# Side-chain swaps in a minibinder against an Acetobacteraceae response regulator

The surface covered by the binder, on a response regulator from Acetobacteraceae, was a largely hydrophobic patch of helix and loop, bordered by acidic side chains. All structures and binding effects here were computed rather than measured, and may be mistaken.

Target sequence: MQEHAATPRILVAEDEILAALAIEDELLGEGYAVEVAADGQAALEAARRRMPDLLLTDLRMPRLDGIGLIRALRGMAPLLPVVVMTGYVPSDGAAAFRQDGEGPVALFSKPVDMDALILELRRLLPLVG

Starting binder, 63 residues: MSLLERVLEYYKEQGLIPRGATPREIYMISQEEPIRVRKNEEDPDALTVRTKRGVKIFREDDQ

The two are predicted to dock like this:
């Protein structure tokens, strides 16, 4: 049976470990495969080993921030869906993080509404089965 | 017991983390900043915890 081989993979880049643990638990409960990275550099290294199907990232992180992480991963996979968690929503919204020809960006103000996040993840990265 | 589990238990005893908290409750605690947990920048096997009372570092060799 091949159903588990198609499980979508989410990379969560979040340096606050309680937040990362809670997000991971919610996404695992929805049926996603999840990898957590505690900073942008760790997330980049994880993506180099195995590119995720979606990036869920905070913007403020040590070593490599979320903007730098997005640029690095989009350089390798331009169509990668990205969900951003931020304390600020730019005036032009998600367009601040997306160039022509790149995959979608969704943007959530912190604290993130988990129901809204899960709904958007299901739209961007449908669960197969 | 893992280092993170020791941190969680320590702050459950202090009342900063409710026992039996759901993932959504833990998330909201992380956003309201009574407690923030990060990997220590100089020792990746240690955790740095910040609360309103200050900064505490938890290491594998602590009791």

The binder's second helix lay across target L18, A19 and A22 and reached P111 and M114, while its first strand ran beside target D15 to I17. Each trial was compared with the baseline, the best design so far, initially the starting binder.

## I17V, I26M, R36D and V37F

When I17V, I26M, R36D and V37F were introduced, predicted binding fell sharply. No reliable pose emerged. Binder V37 had hydrogen-bonded through its backbone to target E16 and I17, and binder I26 had rested against target L18 and A22. Phenylalanine may have crowded the strand, or D36 repelled target E16, but the effects were inseparable.

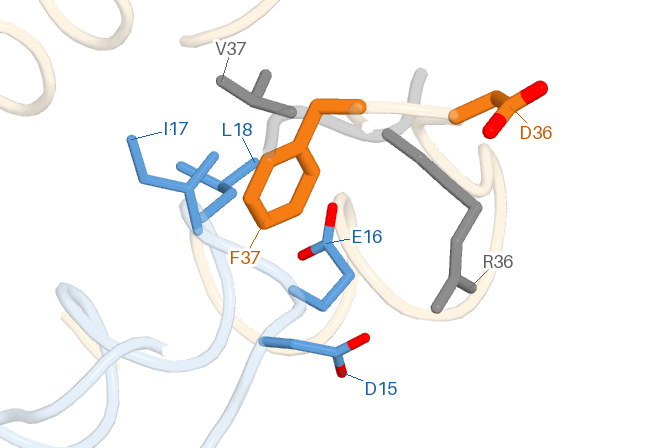
V37F and R36D near target D15, E16, I17 and L18, with old side chains gray, new ones orange and target residues blue. Only one of the repeated predictions is pictured each time, with dashes for its possible hydrogen bonds; the text follows the consensus of the predictions, so the two can differ.

## G20S, S30K, Q31D and L47I

The swaps G20S, S30K, Q31D and L47I probably made binding much looser. The model could not place this variant with confidence. Binder S30 had lain against target L18 and A19, and binder Q31 against target P111, so the new charges plausibly suited these nonpolar neighbours poorly.

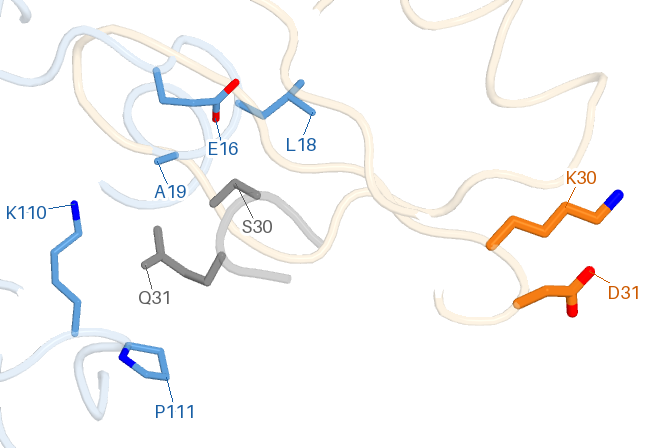
S30K and Q31D, overlaid on the earlier pose, near target L18, A19 and P111.

## S2T, Y27F, E32R and D61S

For the S2T, Y27F, E32R and D61S variant, expected binding was much stronger, and it became the baseline. Binder F27 stayed against target A19 and M114 and gained A22, but lost I23, P111 and V112. The tyrosine's hydrogen bond to the target V112 backbone disappeared, and binder Q31 formed one instead. The other swaps made no lasting contacts, although removing negative charge may have suited this acidic target. None could be credited alone.

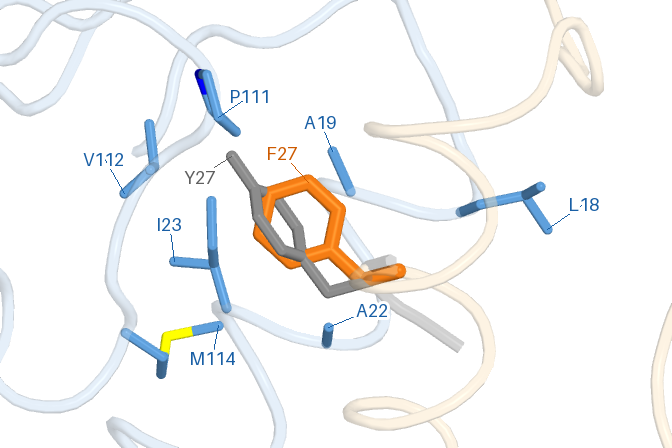
Y27F among target A19, A22, P111, V112 and M114.

## Y11F, R24K, V37N and R38E

Together, Y11F, R24K, V37N and R38E greatly worsened modelled binding. The pose shifted, with binder N37 pairing its backbone with target D15 instead of I17. Binder E38 lost the arginine's salt bridge to target D15, and binder K24 bridged to target D115 but no longer E26. Closer contact between binder F11 and target L18 apparently could not compensate.

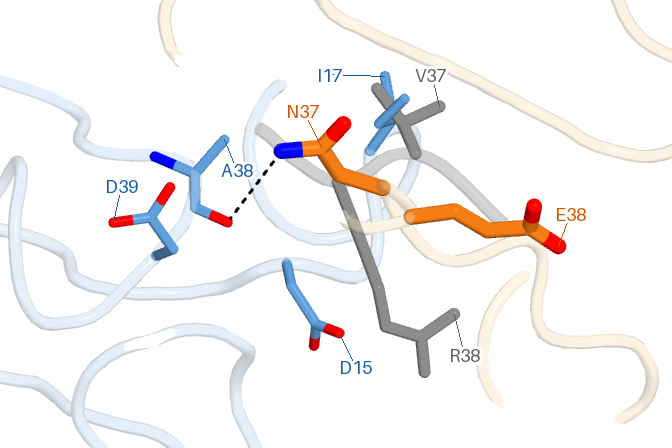
V37N and R38E near target D15, I17 and A38, with the old binder overlaid on the new pose.

## L4S and R38I

The L4S and R38I variant was predicted to be a severely impaired binder. It had no dependable pose. Binder L4 had covered target I17, and binder R38 had formed a salt bridge with target D15. Serine offers little nonpolar surface and isoleucine no charge, but neither swap was tested alone.

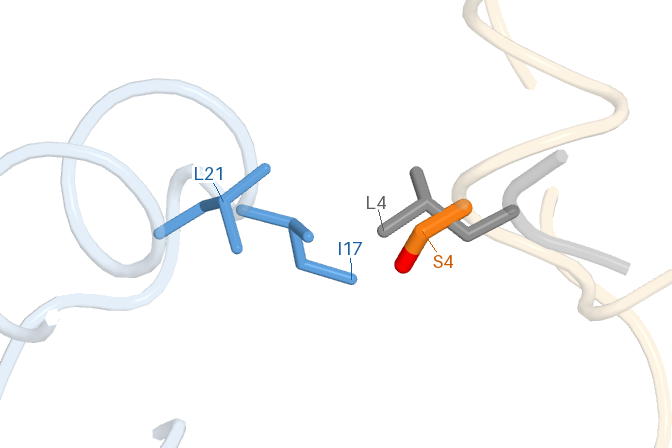
L4S, overlaid on the earlier pose, near target I17 and L21.

## P23A and I26V

P23A with I26V marked a large computed regression from the baseline. Binder P23 had sat against target L21 and A22, whereas alanine only grazed A22 and D25. Binder V26 still met target L18. Shrinking both second-helix residues may have loosened the fit, though the modest contact changes hardly explained so large a loss.

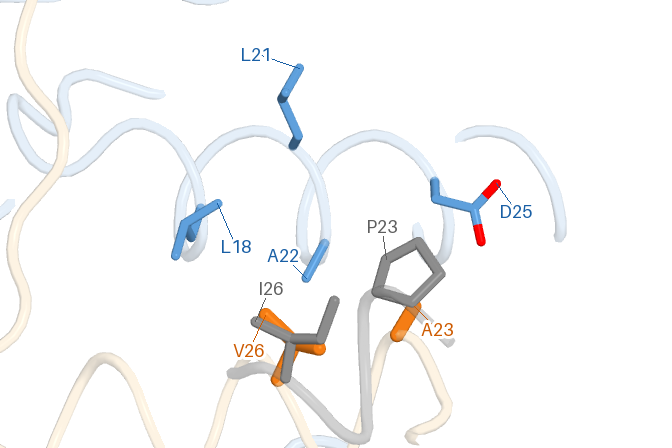
P23A and I26V beside target L18, L21, A22 and D25.

## M28F and R36E

With M28F and R36E introduced, predicted binding declined. Binder M28 had only brushed target V112, and phenylalanine made no persistent contact. Binder position 36 stayed against target E16, but now set one acid beside another, a plausible though unisolated cause.

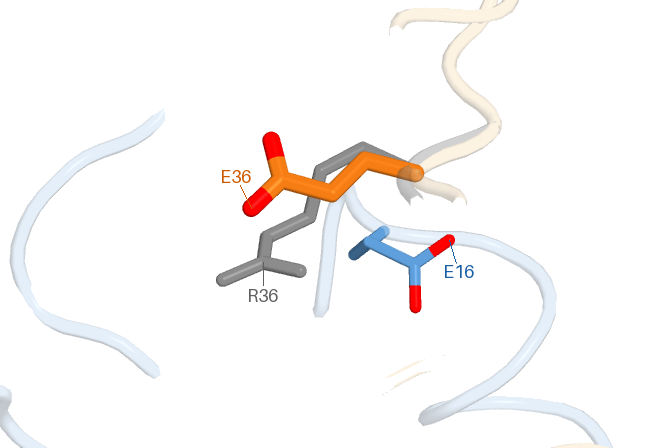
R36E beside target E16.

## R24V, F27T, R36W and V37L

R24V, F27T, R36W and V37L probably left binding far looser than the baseline's. No trustworthy pose was found. The swaps removed binder R24, which had bridged to target E26 and D115, and the ring covering target A19, A22 and M114. They also altered the strand beside target E16 and I17, so both parts of the interface may have suffered.

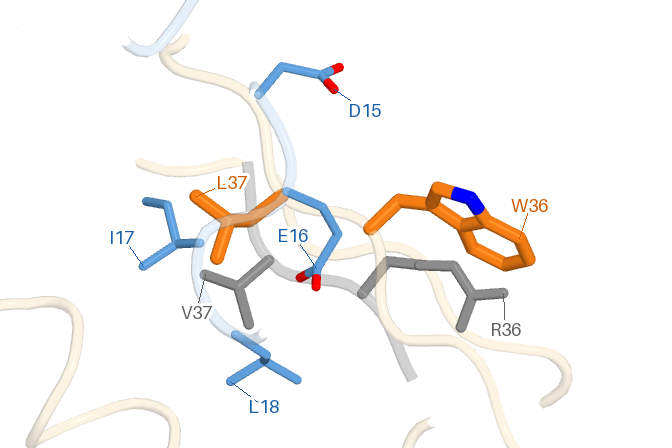
V37L and R36W, overlaid on the earlier pose, near target D15, E16, I17 and L18.

## F27Y and P34G

For the F27Y and P34G variant, expected binding was stronger, and both swaps entered the baseline. The restored binder Y27 regained target P111 and its hydrogen bond to the target V112 backbone, while binder Q31 gave up its own. Binder L47 settled against target I17. Binder G34 made no lasting contact, but its flexibility may have helped the loop before the strand, so tyrosine could not take sole credit.

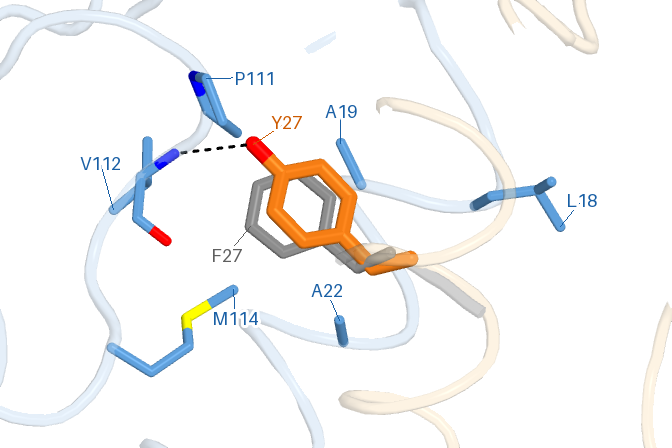
F27Y among target A19, A22, P111, V112 and M114.

## Y10K and S61D

Taken together, Y10K and S61D left modelled binding essentially alone, and the baseline was kept. Neither binder position consistently reached the target, before or after. The contact between binder L47 and target I17 lapsed without evident cost.

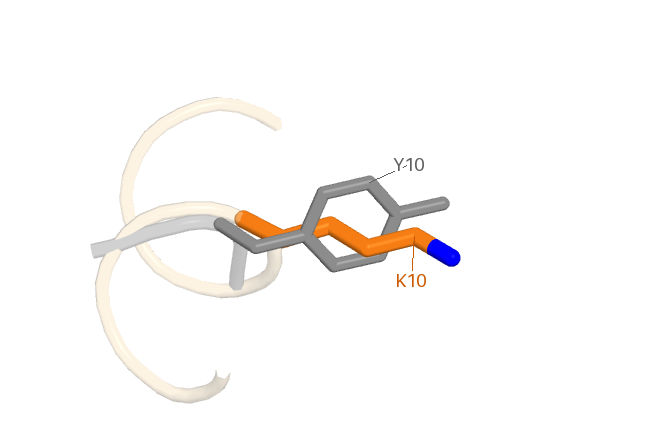
Y10K, with no target residue near enough to draw.

## Y10R and K56R

The Y10R and K56R variant was predicted to be an equivalent binder and was not adopted. Binder position 10, in the first helix, and position 56, in the third strand, stayed clear of the target, so the arginines presumably found no partner.

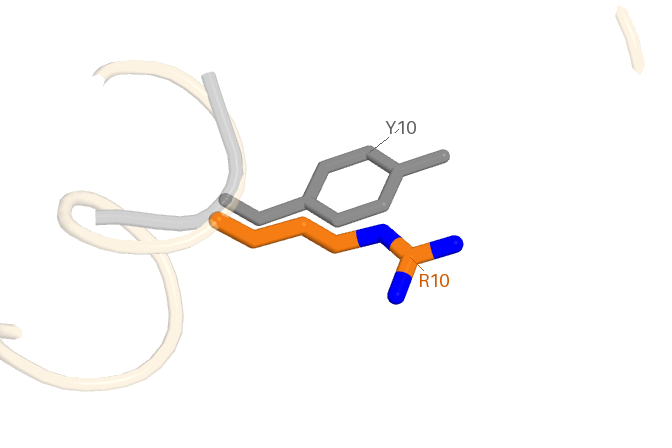
Y10R, with no target residue in drawing range.

## L4F and R19K

L4F with R19K brought no appreciable computed change, and the baseline stood. Binder F4 extended the leucine's contact with target I17 to L18 and L21, but binder I26 and L47 lost their contacts with target L18 and I17, respectively. The larger ring may simply have redistributed the packing. Binder position 19 remained outside the interface.

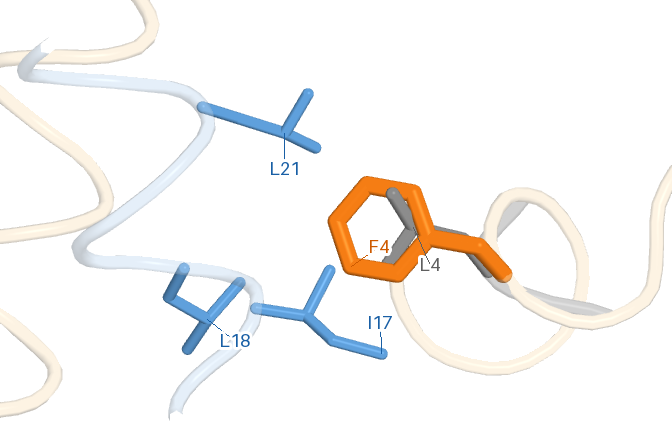
L4F beside target I17, L18 and L21.

## Y27F and S30W

When Y27F and S30W were introduced, predicted binding dropped steeply. Binder W30 pressed against target L18, which serine had only skimmed. Binder P23 lost target A22 and D25, binder V37 lost target L18, and binder Q31 again took over the hydrogen bond to target V112. Since F27 had served in an earlier baseline, crowding by tryptophan was the likelier explanation.

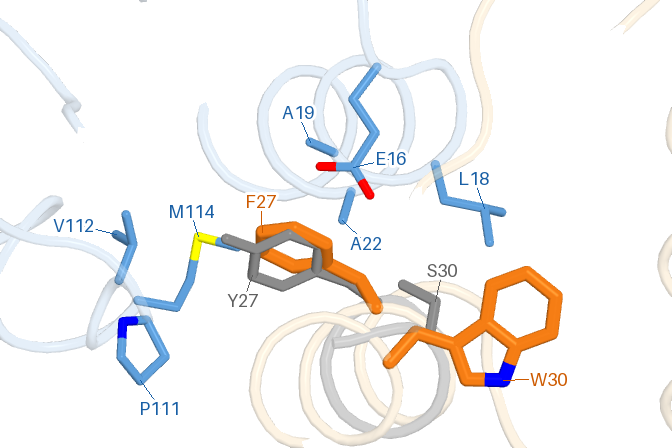
Y27F and S30W near target L18, A19, A22 and M114.

## L4K, L8P, P23A and R38I

L4K, L8P, P23A and R38I together were probably indistinguishable in binding from the baseline, which was retained. Binder K4 still met target I17, perhaps through its long aliphatic stem, which serine lacks. Binder P8 remained marginal to target L18, and binder A23 kept target A22 and D25. Binder I38 lost the salt bridge to target D15, but binder R36 supplied one. Neither P23A nor R38I was therefore costly in every setting.

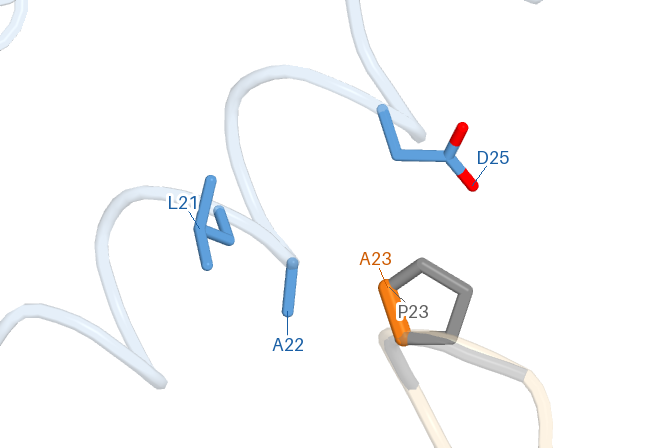
P23A beside target L21, A22 and D25.

## P23D, R24I, Y27F and K39L

For the P23D, R24I, Y27F and K39L variant, expected binding was far weaker. Binder D23 placed a negative charge near target D25, and binder I24 forfeited the salt bridges to target E26 and D115. Binder F27 lost target P111, M114 and the V112 hydrogen bond, while binder position 39 stayed peripheral. Poorer charge matching probably contributed.

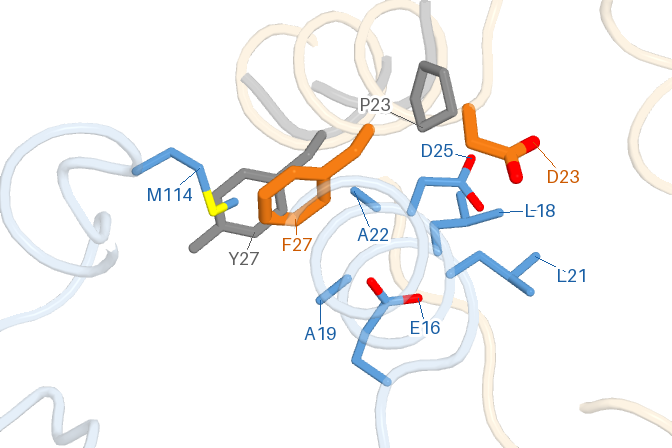
Y27F and P23D near target A19, A22, D25 and M114.

## P23F, Y27N, Q31N and L47R

The combination of P23F, Y27N, Q31N and L47R greatly worsened modelled binding. Its placement could not be resolved. Binder Y27 and Q31 had both met target P111, which shorter asparagines might not reach. Binder F23 added bulk where proline had met target A22, and binder R47 added charge where leucine had met target I17. Any of these could have mattered.

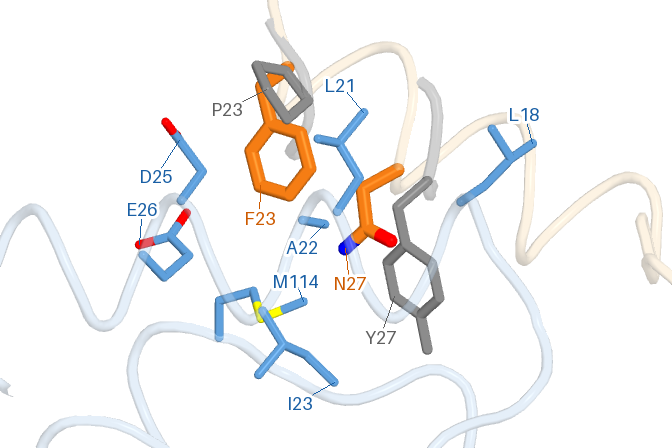
P23F and Y27N, overlaid on the earlier pose, near target L21, A22, D25 and M114.

## The best design

The best design came from the F27Y and P34G trial: MTLLERVLEYYKEQGLIPRGATPREIYMISQREGIRVRKNEEDPDALTVRTKRGVKIFRESDQ

It had a confidently modelled interface and was predicted to bind far better than the start. It carried S2T, E32R, P34G and D61S, with Y27 restored. None of these four swaps made steady contact with the target, so contacts alone did not explain the gain, which may have reflected overall charge or conformation.

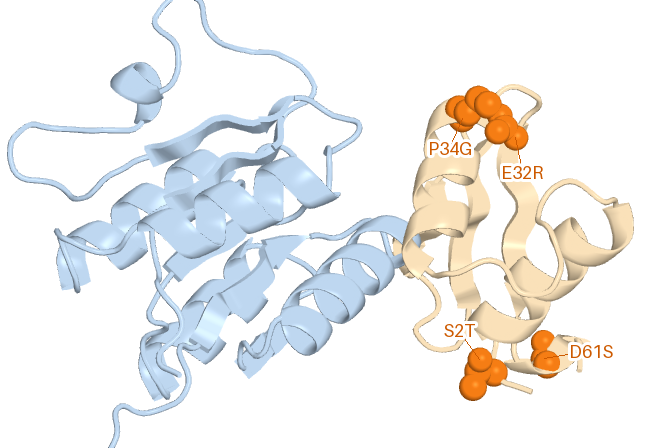
The final complex, target pale blue and binder pale orange, with side chains that differ from the start as orange spheres.

## What the predictions favored

The predictions favored an aromatic ring at binder position 27, covering target A19, A22 and M114, with a hydrogen bond to the target V112 backbone from Y27 or, alongside F27, from Q31. They favored binder R24 facing target E26 and D115, and an arginine at binder position 36 or 38 within reach of target D15. Binder V37 paired the strand with target E16 and I17, and binder I26 covered target L18. Every variant replacing either was predicted to bind much more weakly, though always alongside other swaps.

Binder position 23 suited proline or, in one setting, alanine, while position 4 accepted long or bulky side chains against target I17. The features to avoid, all inferred from combined swaps, were acids at binder positions 23, 31, 36 and 38, large residues at 23 and 30, small polar ones at 4 and 27, and loss of the arginine at 24.